# Designing an antibody Fv against an Actinomyces DUF4406 protein

The target is a DUF4406 domain-containing protein from Actinomyces.

Target sequence: MRLYIAGPITGTDDFQAAFSNAAKDLREAGYDVRNPAAISPDAAMEKRRPRDTSWQMWMRVTTAMLATCDGVALLPGWRASRGAMVEADWAEAIGLPVMEIDDWLEERRYA

Starting Fv, numbered sequentially along each chain: VH: EVQLVESGGGLIQPGGSLRLSCAASGLTLIGFKLSWVRQAPGKGLEWVSVILINGVAFYADSVKGRFTISRDNSKNTLYLQMNSLRAEDTAVYYCARYLFRGVSWGQGTLVTVSS VL: DIQMTQSPSSLSASVGDRVTITCQASQDVSYRLNWYQQKPGKAPKLLIYDADQLATGVPSRFSGSGSGTDFTFTISSLQPEDIATYYCQQLYSYPWTFGQGTRLEIK

Computed backbone of the complex, before any changes:
Amino acid sequence: MRLYIAGPITGTDDFQAAFSNAAKDLREAGYDVRNPAAISPDAAMEKRRPRDTSWQMWMRVTTAMLATCDGVALLPGWRASRGAMVEADWAEAIGLPVMEIDDWLEERRYA
Amino acid sequence: EVQLVESGGGLIQPGGSLRLSCAASGLTLIGFKLSWVRQAPGKGLEWVSVILINGVAFYADSVKGRFTISRDNSKNTLYLQMNSLRAEDTAVYYCARYLFRGVSWGQGTLVTVSS
Amino acid sequence: DIQMTQSPSSLSASVGDRVTITCQASQDVSYRLNWYQQKPGKAPKLLIYDADQLATGVPSRFSGSGSGTDFTFTISSLQPEDIATYYCQQLYSYPWTFGQGTRLEIK
Repeated sequence: MRLYIAGPITGTDDFQAAFSNAAKDLREAGYDVRNPAAISPDAAMEKRRPRDTSWQMWMRVTTAMLATCDGVALLPGWRASRGAMVEADWAEAIGLPVMEIDDWLEERRYA
Repeated sequence: EVQLVESGGGLIQPGGSLRLSCAASGLTLIGFKLSWVRQAPGKGLEWVSVILINGVAFYADSVKGRFTISRDNSKNTLYLQMNSLRAEDTAVYYCARYLFRGVSWGQGTLVTVSS
Repeated sequence: DIQMTQSPSSLSASVGDRVTITCQASQDVSYRLNWYQQKPGKAPKLLIYDADQLATGVPSRFSGSGSGTDFTFTISSLQPEDIATYYCQQLYSYPWTFGQGTRLEIK
């Protein structure tokens, strides 16, 4: 089962650590994980369209990653993140499970 | 239109068995936590059981060892197998589907356990 | 098991009144608390999830607050159609216990 990690990046100190720690925990629990915070800026710039804002460029790249996933794992503070809200809504609209990190870990703790 | 529909309720003697079904249309049960909640006549809501996405189940102490929650993803259906029924199991039984932003409820099915 | 205690058990209020119902958990349940409305002969309806989030299609006169052990549910201006029994439920640990309910009457 492949999970996409959604959460706040803009304006969040140590967002790389929050995403990496969540990815580590989910992988140790047996999930296949896609971490959008690990996408290199150079790889994202190669996909940028001429009139994209920075946010539009990143949303295109991260949505493409999300589209390959089976569910969404929400970091703490996700409600304050515009991107995470869009990603959660998109996943819900197509019937993918959306849960917080601790709920996904619970699923494997009792397996 | 999105619906959860319970069935399989009825009148049964103490010690009997029933299997409840909760069929979903217009929504999927795959990838969600699902529960049974019951309500005795004139009483409050009582949580009965939950099944996790991975199929692991938890039960209220009052039903452990007698009730089994299960799901059939190919039929988009949740089940509750109720064995060794007692008078205190008399209730309307609801199924519920849990989303990160909501809970969908069925309309309920009545189980009456009486001699 | 975590016990959920609602207060009051019943109340009467007039149309337009502000109504407050409380729910107290015997242990910390974080924000994992839902509020439901149930009318006679009907299934419960979710009003508030995660303590303070308004469910889709629920009128803005309904609200929730609190975290940990003390939770409040408020109707800012009571309407005739709000006659119902209200329940809290914690979803922090199994069993996912309900409060005993609060029966709300008009007048």

All structures and binding effects here are computed rather than measured, and only experiments could confirm them.

## CDR-H3 and the light-chain contacts

What happens when heavy-chain Phe32Tyr and Phe100Ile are made together?

Predicted affinity increases, and both mutations enter the working design. In CDR-H3, Phe100 lies against target Leu74, Trp78, Ala88, Glu92 and Val98, while isoleucine keeps just the hydrophobic trio of Leu74, Trp78 and Val98. Position 32 in CDR-H1 only grazes the target with either ring. A compact side chain may suit the hydrophobic patch better, but this round does not separate the two mutations.

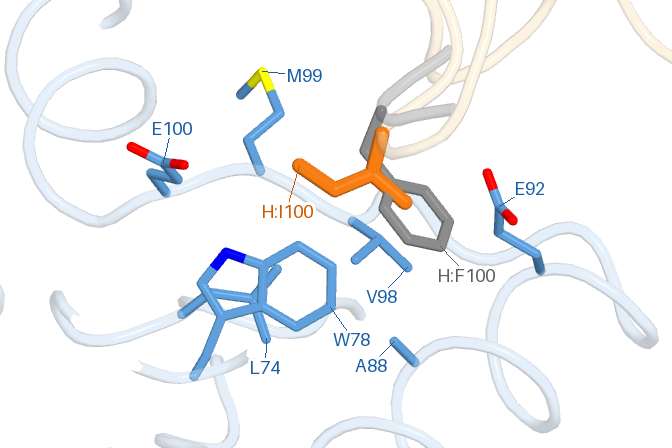
Heavy-chain Phe100Ile, with the old side chain gray, the new one orange and target residues, including Leu74, Trp78 and Val98, blue. The close-ups each come from a single predicted structure, whose polar contacts are dashed; the text counts only contacts that most of the models share.

How does the working design respond to light-chain Arg32Glu and Tyr94Asp?

It is predicted to bind far more weakly, so neither is kept. Arg32 in CDR-L1 forms salt bridges with target Glu100 and Asp103, and Tyr94 in CDR-L3 hydrogen-bonds to target Glu106. The variant cannot be placed reliably, but repulsion between two new carboxylates and this acidic surface is a likely cause.

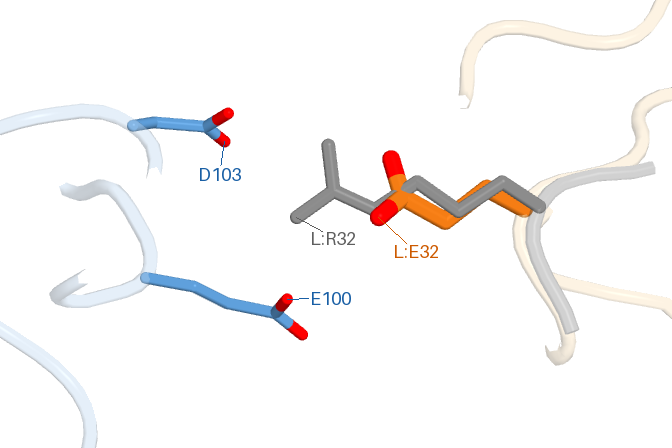
Light-chain Arg32Glu with target Glu100 and Asp103.

What do light-chain Tyr31Phe and Tyr94Ala do?

They lower predicted affinity and are dropped. Alanine loses both the hydrogen bond and the packing that Tyr94 offers target Glu106, and two CDR-H2 contacts with target Glu106 and Glu107 also disappear. In CDR-L1, Tyr31 has no stable contact in the working design and phenylalanine only brushes target Glu100, so position 94 is the likelier cause.

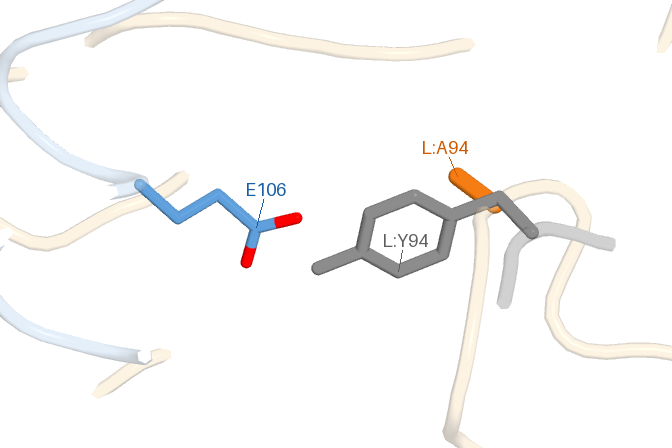
Light-chain Tyr94Ala with target Glu106.

What follows from heavy-chain Ile53Thr with light-chain Gln53Ser?

The modelled interface deteriorates, and the pair is set aside. In CDR-H2, threonine preserves isoleucine's contacts with target Met99 and Glu107 and adds a hydrogen bond to Glu107. In CDR-L2, serine hardly reaches target Arg79, against which glutamine rests. The extra bond apparently cannot offset the shorter light-chain side chain, the more polar heavy-chain one, or both.

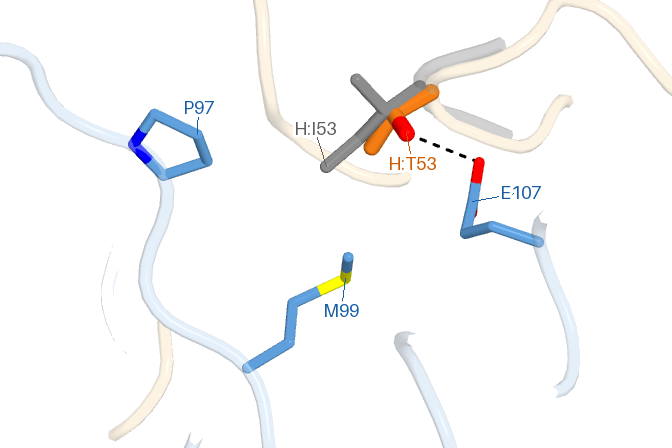
Heavy-chain Ile53Thr with target Pro97, Met99 and Glu107.

How does heavy-chain Ile100Asp fare on its own?

It brings a large predicted loss, so isoleucine stays. No dependable bound structure emerges for the variant. Isoleucine sits against target Leu74, Trp78 and Val98, where a carboxylate would probably have to shed water without finding a compensating partner.

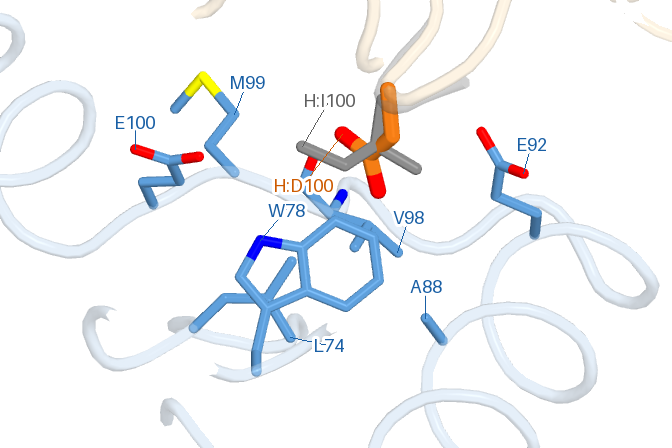
Heavy-chain Ile100Asp, laid onto the working design's pose, with target Leu74, Trp78 and Val98.

## CDR-H1, CDR-H2 and the acidic helix

What is the effect of heavy-chain Lys33Arg with light-chain Tyr31His?

The variant is predicted to bind more tightly and becomes the working design. Lys33 in CDR-H1 already forms salt bridges with target Asp103 and Glu106. Arginine keeps them, adds one to Glu107, hydrogen-bonds to the Asp103 backbone and lies against Met99 and Asp103. Its broad guanidinium group can engage several acceptors at once, which plausibly explains the gain, since neither residue at light-chain position 31 makes lasting contact.

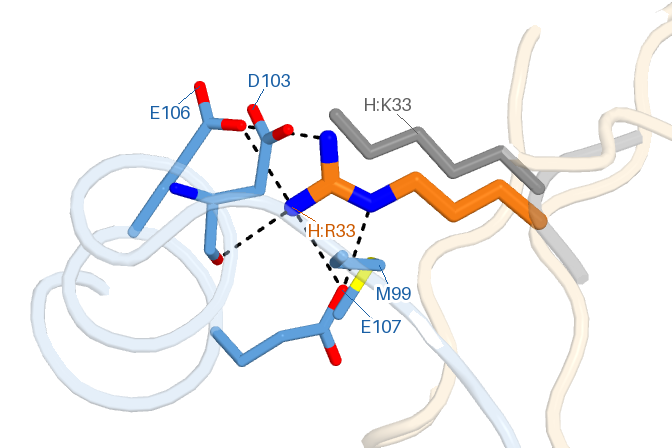
Heavy-chain Lys33Arg with target Met99, Asp103, Glu106 and Glu107.

Where do heavy-chain Leu52Tyr and light-chain Tyr49Leu lead?

Predicted affinity is far lower, and both are discarded. Leu52 in CDR-H2 rests on target Glu107. Tyrosine does too, and also hydrogen-bonds to target Glu106, but light-chain Tyr94 loses its bond and packing there. The larger ring may therefore displace an existing partner. Light-chain position 49 only skims target Arg79 either way, though this framework mutation could have its own structural cost.

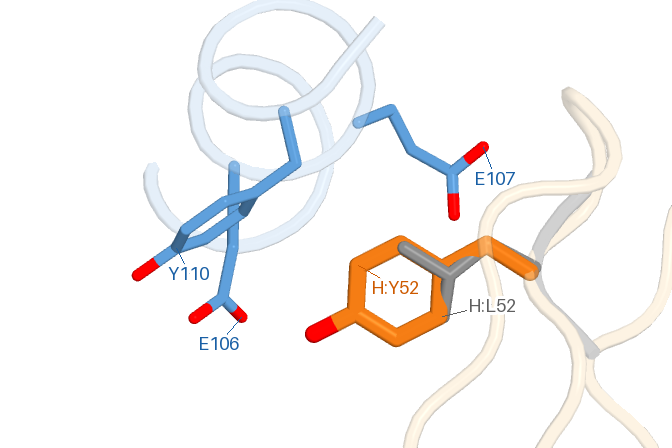
Heavy-chain Leu52Tyr with target Glu106, Glu107 and Tyr110.

What comes of heavy-chain Tyr32Phe and Phe58Met?

Predicted affinity is about the same, and the working design stands. Position 32 gives up only marginal contacts, and methionine at 58 in CDR-H2 leans on target Tyr110 as phenylalanine does. Elsewhere, heavy-chain Leu99 gains packing on target Glu92, while heavy-chain Arg33 loses its packing on target Asp103. Both mutated sites seem to tolerate these nonpolar replacements.

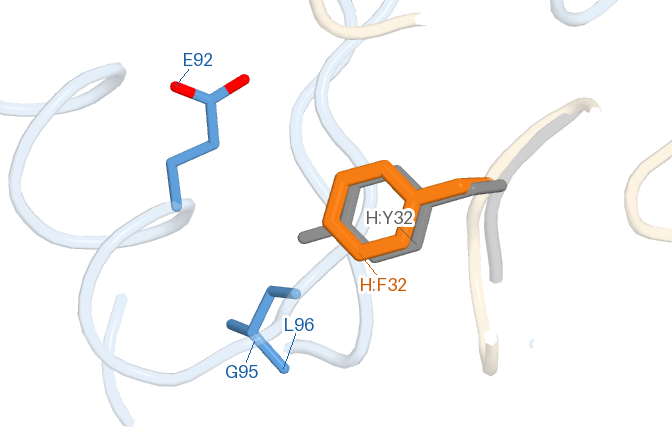
Heavy-chain Tyr32Phe with target Glu92, Gly95 and Leu96.

How do heavy-chain Leu52Arg and Leu99Met affect the interface?

The modelled interface deteriorates sharply, so neither is carried forward. Arginine reaches the backbone of target Glu106 and lies against Glu106 and Glu107, yet forms no salt bridge. Light-chain Tyr94 again loses its hold on Glu106, which suggests crowding. Position 99 in CDR-H3 stays at the fringe of target Glu92, and new packing between heavy-chain Arg101 and target Trp78 does not compensate.

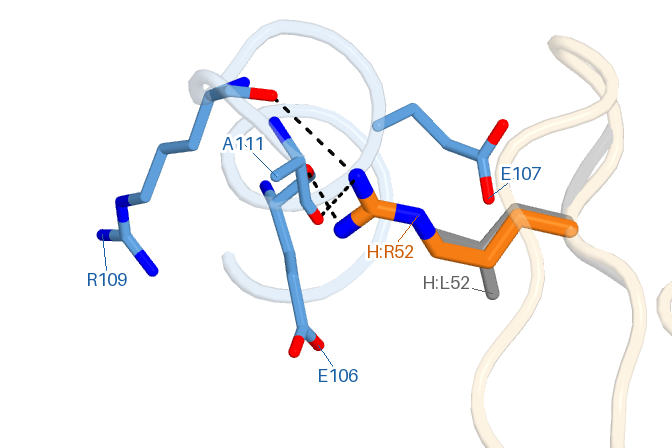
Heavy-chain Leu52Arg with target Glu106 and Glu107.

What does heavy-chain Leu52Asp do alone?

Predicted affinity decreases steeply, and leucine remains. Aspartate still touches target Glu107 but puts a negative charge beside it. Heavy-chain Arg33 also loses its packing on target Met99, its bond to the Asp103 backbone and its salt bridge with Glu106. All three replacements at 52 coincide with a disturbed neighbour, suggesting that this site needs a modest, nonpolar side chain.

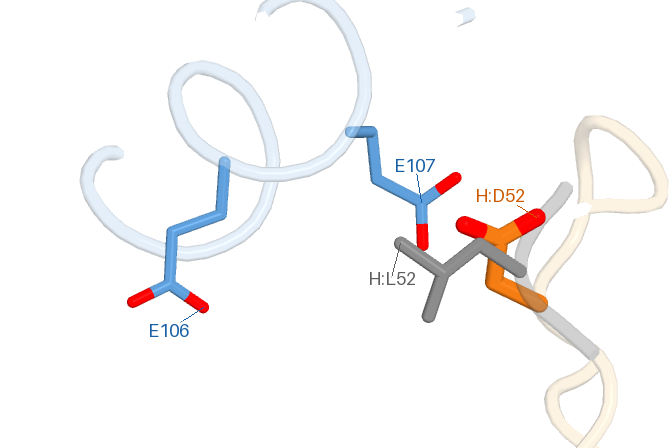
Heavy-chain Leu52Asp with target Glu106 and Glu107.

## Across the heavy-chain loops

What results from heavy-chain Val56Ile and Ile100Tyr?

The variant is predicted to bind more weakly and is not adopted. Either residue at 56 in CDR-H2 meets target Tyr110. Tyrosine at 100 covers the hydrophobic patch, reaches target Ala88 and hydrogen-bonds to Asp89, but lacks the backbone bond to Glu92 that isoleucine makes in the current working design. The contacts do not clearly explain the loss, though it fits the first round's hint that a compact side chain suits this patch.

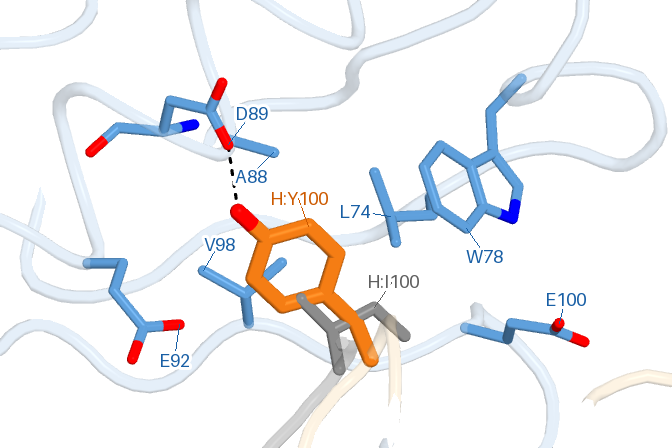
Heavy-chain Ile100Tyr with target Leu74, Trp78, Asp89, Glu92 and Val98.

How does the working design take heavy-chain Arg33Tyr?

The predicted loss is large, and arginine is retained. Tyrosine still lies against target Met99 and hydrogen-bonds to Glu107, but a neutral ring cannot replace the salt bridges to Asp103, Glu106 and Glu107. Light-chain Tyr94 also loses its packing on Glu106. This single mutation points to the value of positive charge at 33.

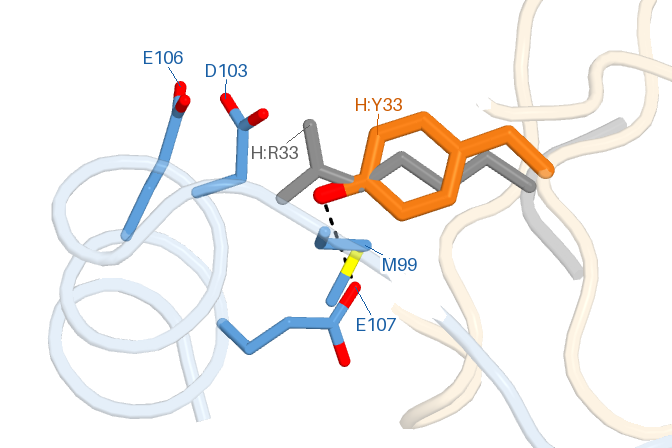
Heavy-chain Arg33Tyr with target Met99, Asp103, Glu106 and Glu107.

What happens with heavy-chain Asn54Asp and Phe58Tyr?

Predicted affinity is lower, and both are left behind. Asn54 in CDR-H2 bonds to target Glu107 through its own backbone and also bonds to that residue's backbone. Aspartate, lacking the amide donor, keeps only the first bond and brings like charges together. Tyrosine at 58 only grazes target Tyr110, where phenylalanine packs, so either mutation could contribute.

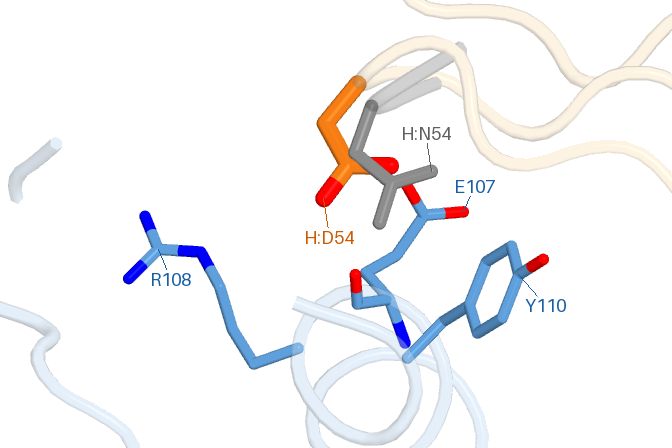
Heavy-chain Asn54Asp with target Glu107, Arg108 and Tyr110.

What is the outcome of heavy-chain Ile53Arg with light-chain Tyr94Thr?

The pair is predicted to bind much more weakly and is rejected. With no trustworthy pose for the variant, only the old contacts offer clues. Arginine puts a long, charged side chain where isoleucine meets target Met99 and Glu107, and threonine is probably too short to replace tyrosine at target Glu106.

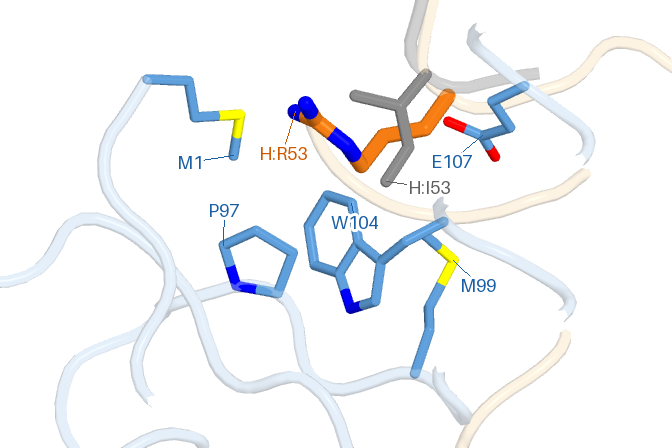
Heavy-chain Ile53Arg with target Pro97, Met99, Trp104 and Glu107.

## Around target Pro97 and Tyr110

How do heavy-chain Tyr32Leu and Ile53Leu compare with the working design?

Predicted affinity is essentially unchanged, and neither is taken up. Leucine at 53 preserves the contacts with target Met99 and Glu107 and adds Pro97 and Trp104. Leucine at 32 has no stable partner, and heavy-chain Ile100 loses its packing on target Glu92. Touching more residues at one site need not improve the whole interface.

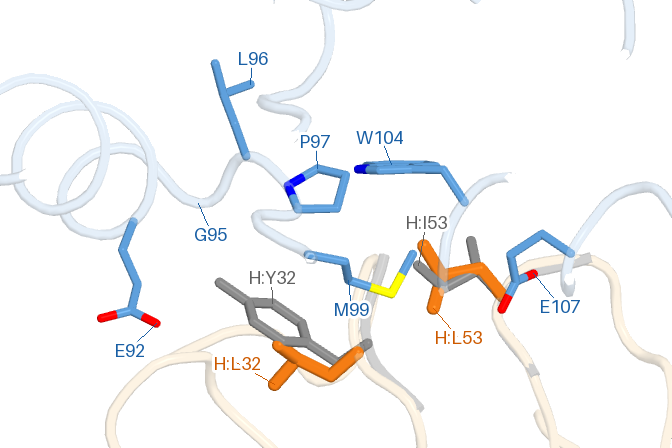
Heavy-chain Ile53Leu and Tyr32Leu with target Glu92, Pro97, Met99, Trp104 and Glu107.

What does heavy-chain Gly31Ala do?

The modelled interface improves, and alanine joins the working design. Glycine in CDR-H1 scarcely reaches target Pro97, whereas alanine settles against it. In CDR-H3, Arg101 gains packing on target Trp78, while Ile100 loses its contacts with target Glu92. The added methyl group probably fills a small gap beside the proline ring and may also steady the loop.

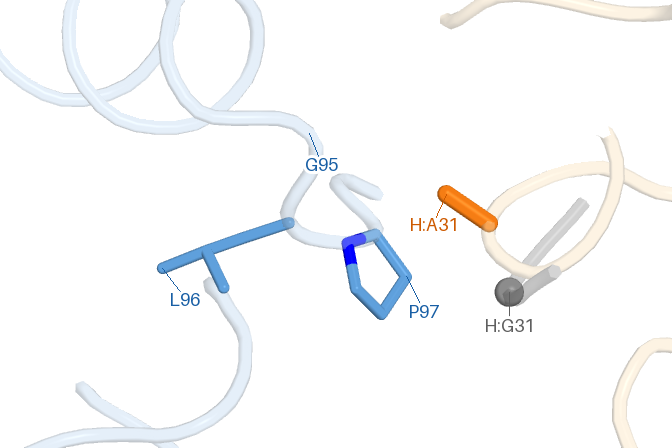
Heavy-chain Gly31Ala with target Gly95, Leu96 and Pro97.

How does heavy-chain Asn54Asp fare alongside heavy-chain Val56Thr?

Predicted affinity decreases, so both are dropped. Aspartate again loses the bond to the backbone of target Glu107 and sets a like charge nearby. Threonine keeps valine's contact with target Tyr110, while heavy-chain Arg101 loses its packing on target Trp78. Two predicted losses sharing Asn54Asp implicate it, although it is never tested alone.

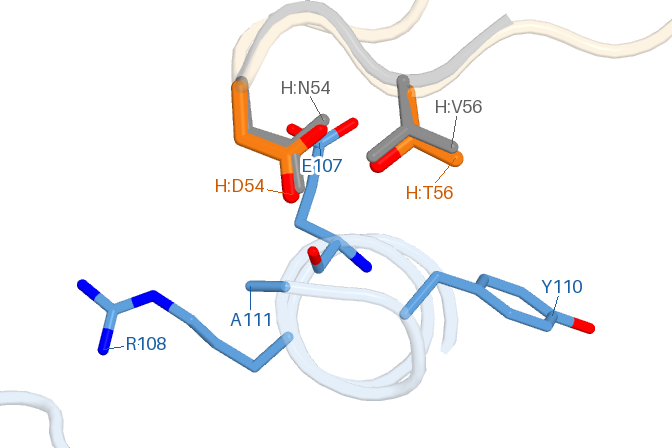
Heavy-chain Asn54Asp and Val56Thr with target Glu107 and Tyr110.

## The interface as a whole

The best design overall carries heavy-chain Gly31Ala, Phe32Tyr, Lys33Arg and Phe100Ile, plus light-chain Tyr31His. It is predicted to bind far more tightly than the starting Fv, and its interface is modelled with confidence.

Final sequence: VH: EVQLVESGGGLIQPGGSLRLSCAASGLTLIAYRLSWVRQAPGKGLEWVSVILINGVAFYADSVKGRFTISRDNSKNTLYLQMNSLRAEDTAVYYCARYLIRGVSWGQGTLVTVSS VL: DIQMTQSPSSLSASVGDRVTITCQASQDVSHRLNWYQQKPGKAPKLLIYDADQLATGVPSRFSGSGSGTDFTFTISSLQPEDIATYYCQQLYSYPWTFGQGTRLEIK

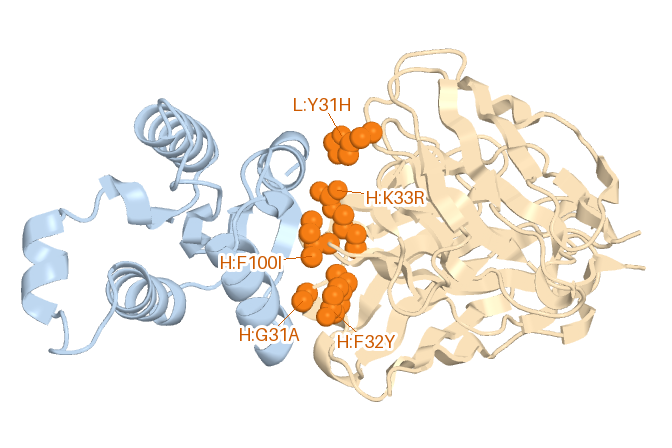
The whole final complex, with the target pale blue, the binder pale orange and side chains that differ from the start as orange spheres.

The predictions favor positive charge placed precisely against the target's acidic residues. Heavy-chain Arg33 spans target Asp103, Glu106 and Glu107, and light-chain Arg32 pairs with target Glu100 and Asp103. Salt bridges from heavy-chain Arg101 to target Asp89 and from light-chain Asp50 to target Arg79 persist, but go untested. Neutral hydrogen-bonding residues complete the network, with light-chain Tyr94 at target Glu106 and heavy-chain Asn54 at target Glu107.

Elsewhere on the heavy chain, they favor nonpolar side chains of fitting size: isoleucine at 100 for target Leu74, Trp78 and Val98, alanine at 31 for Pro97, leucine at 52 beside Glu107, and isoleucine or leucine at 53 for Met99. Valine at 56 and phenylalanine or methionine at 58 suit target Tyr110, while heavy-chain position 32 appears permissive.

They disfavor new carboxylates beside the acidic helix or in the hydrophobic patch, and the replacement of light-chain Tyr94. Bulky residues at heavy-chain 52 also look costly, even when positively charged, probably because their new contacts come at a neighbour's expense.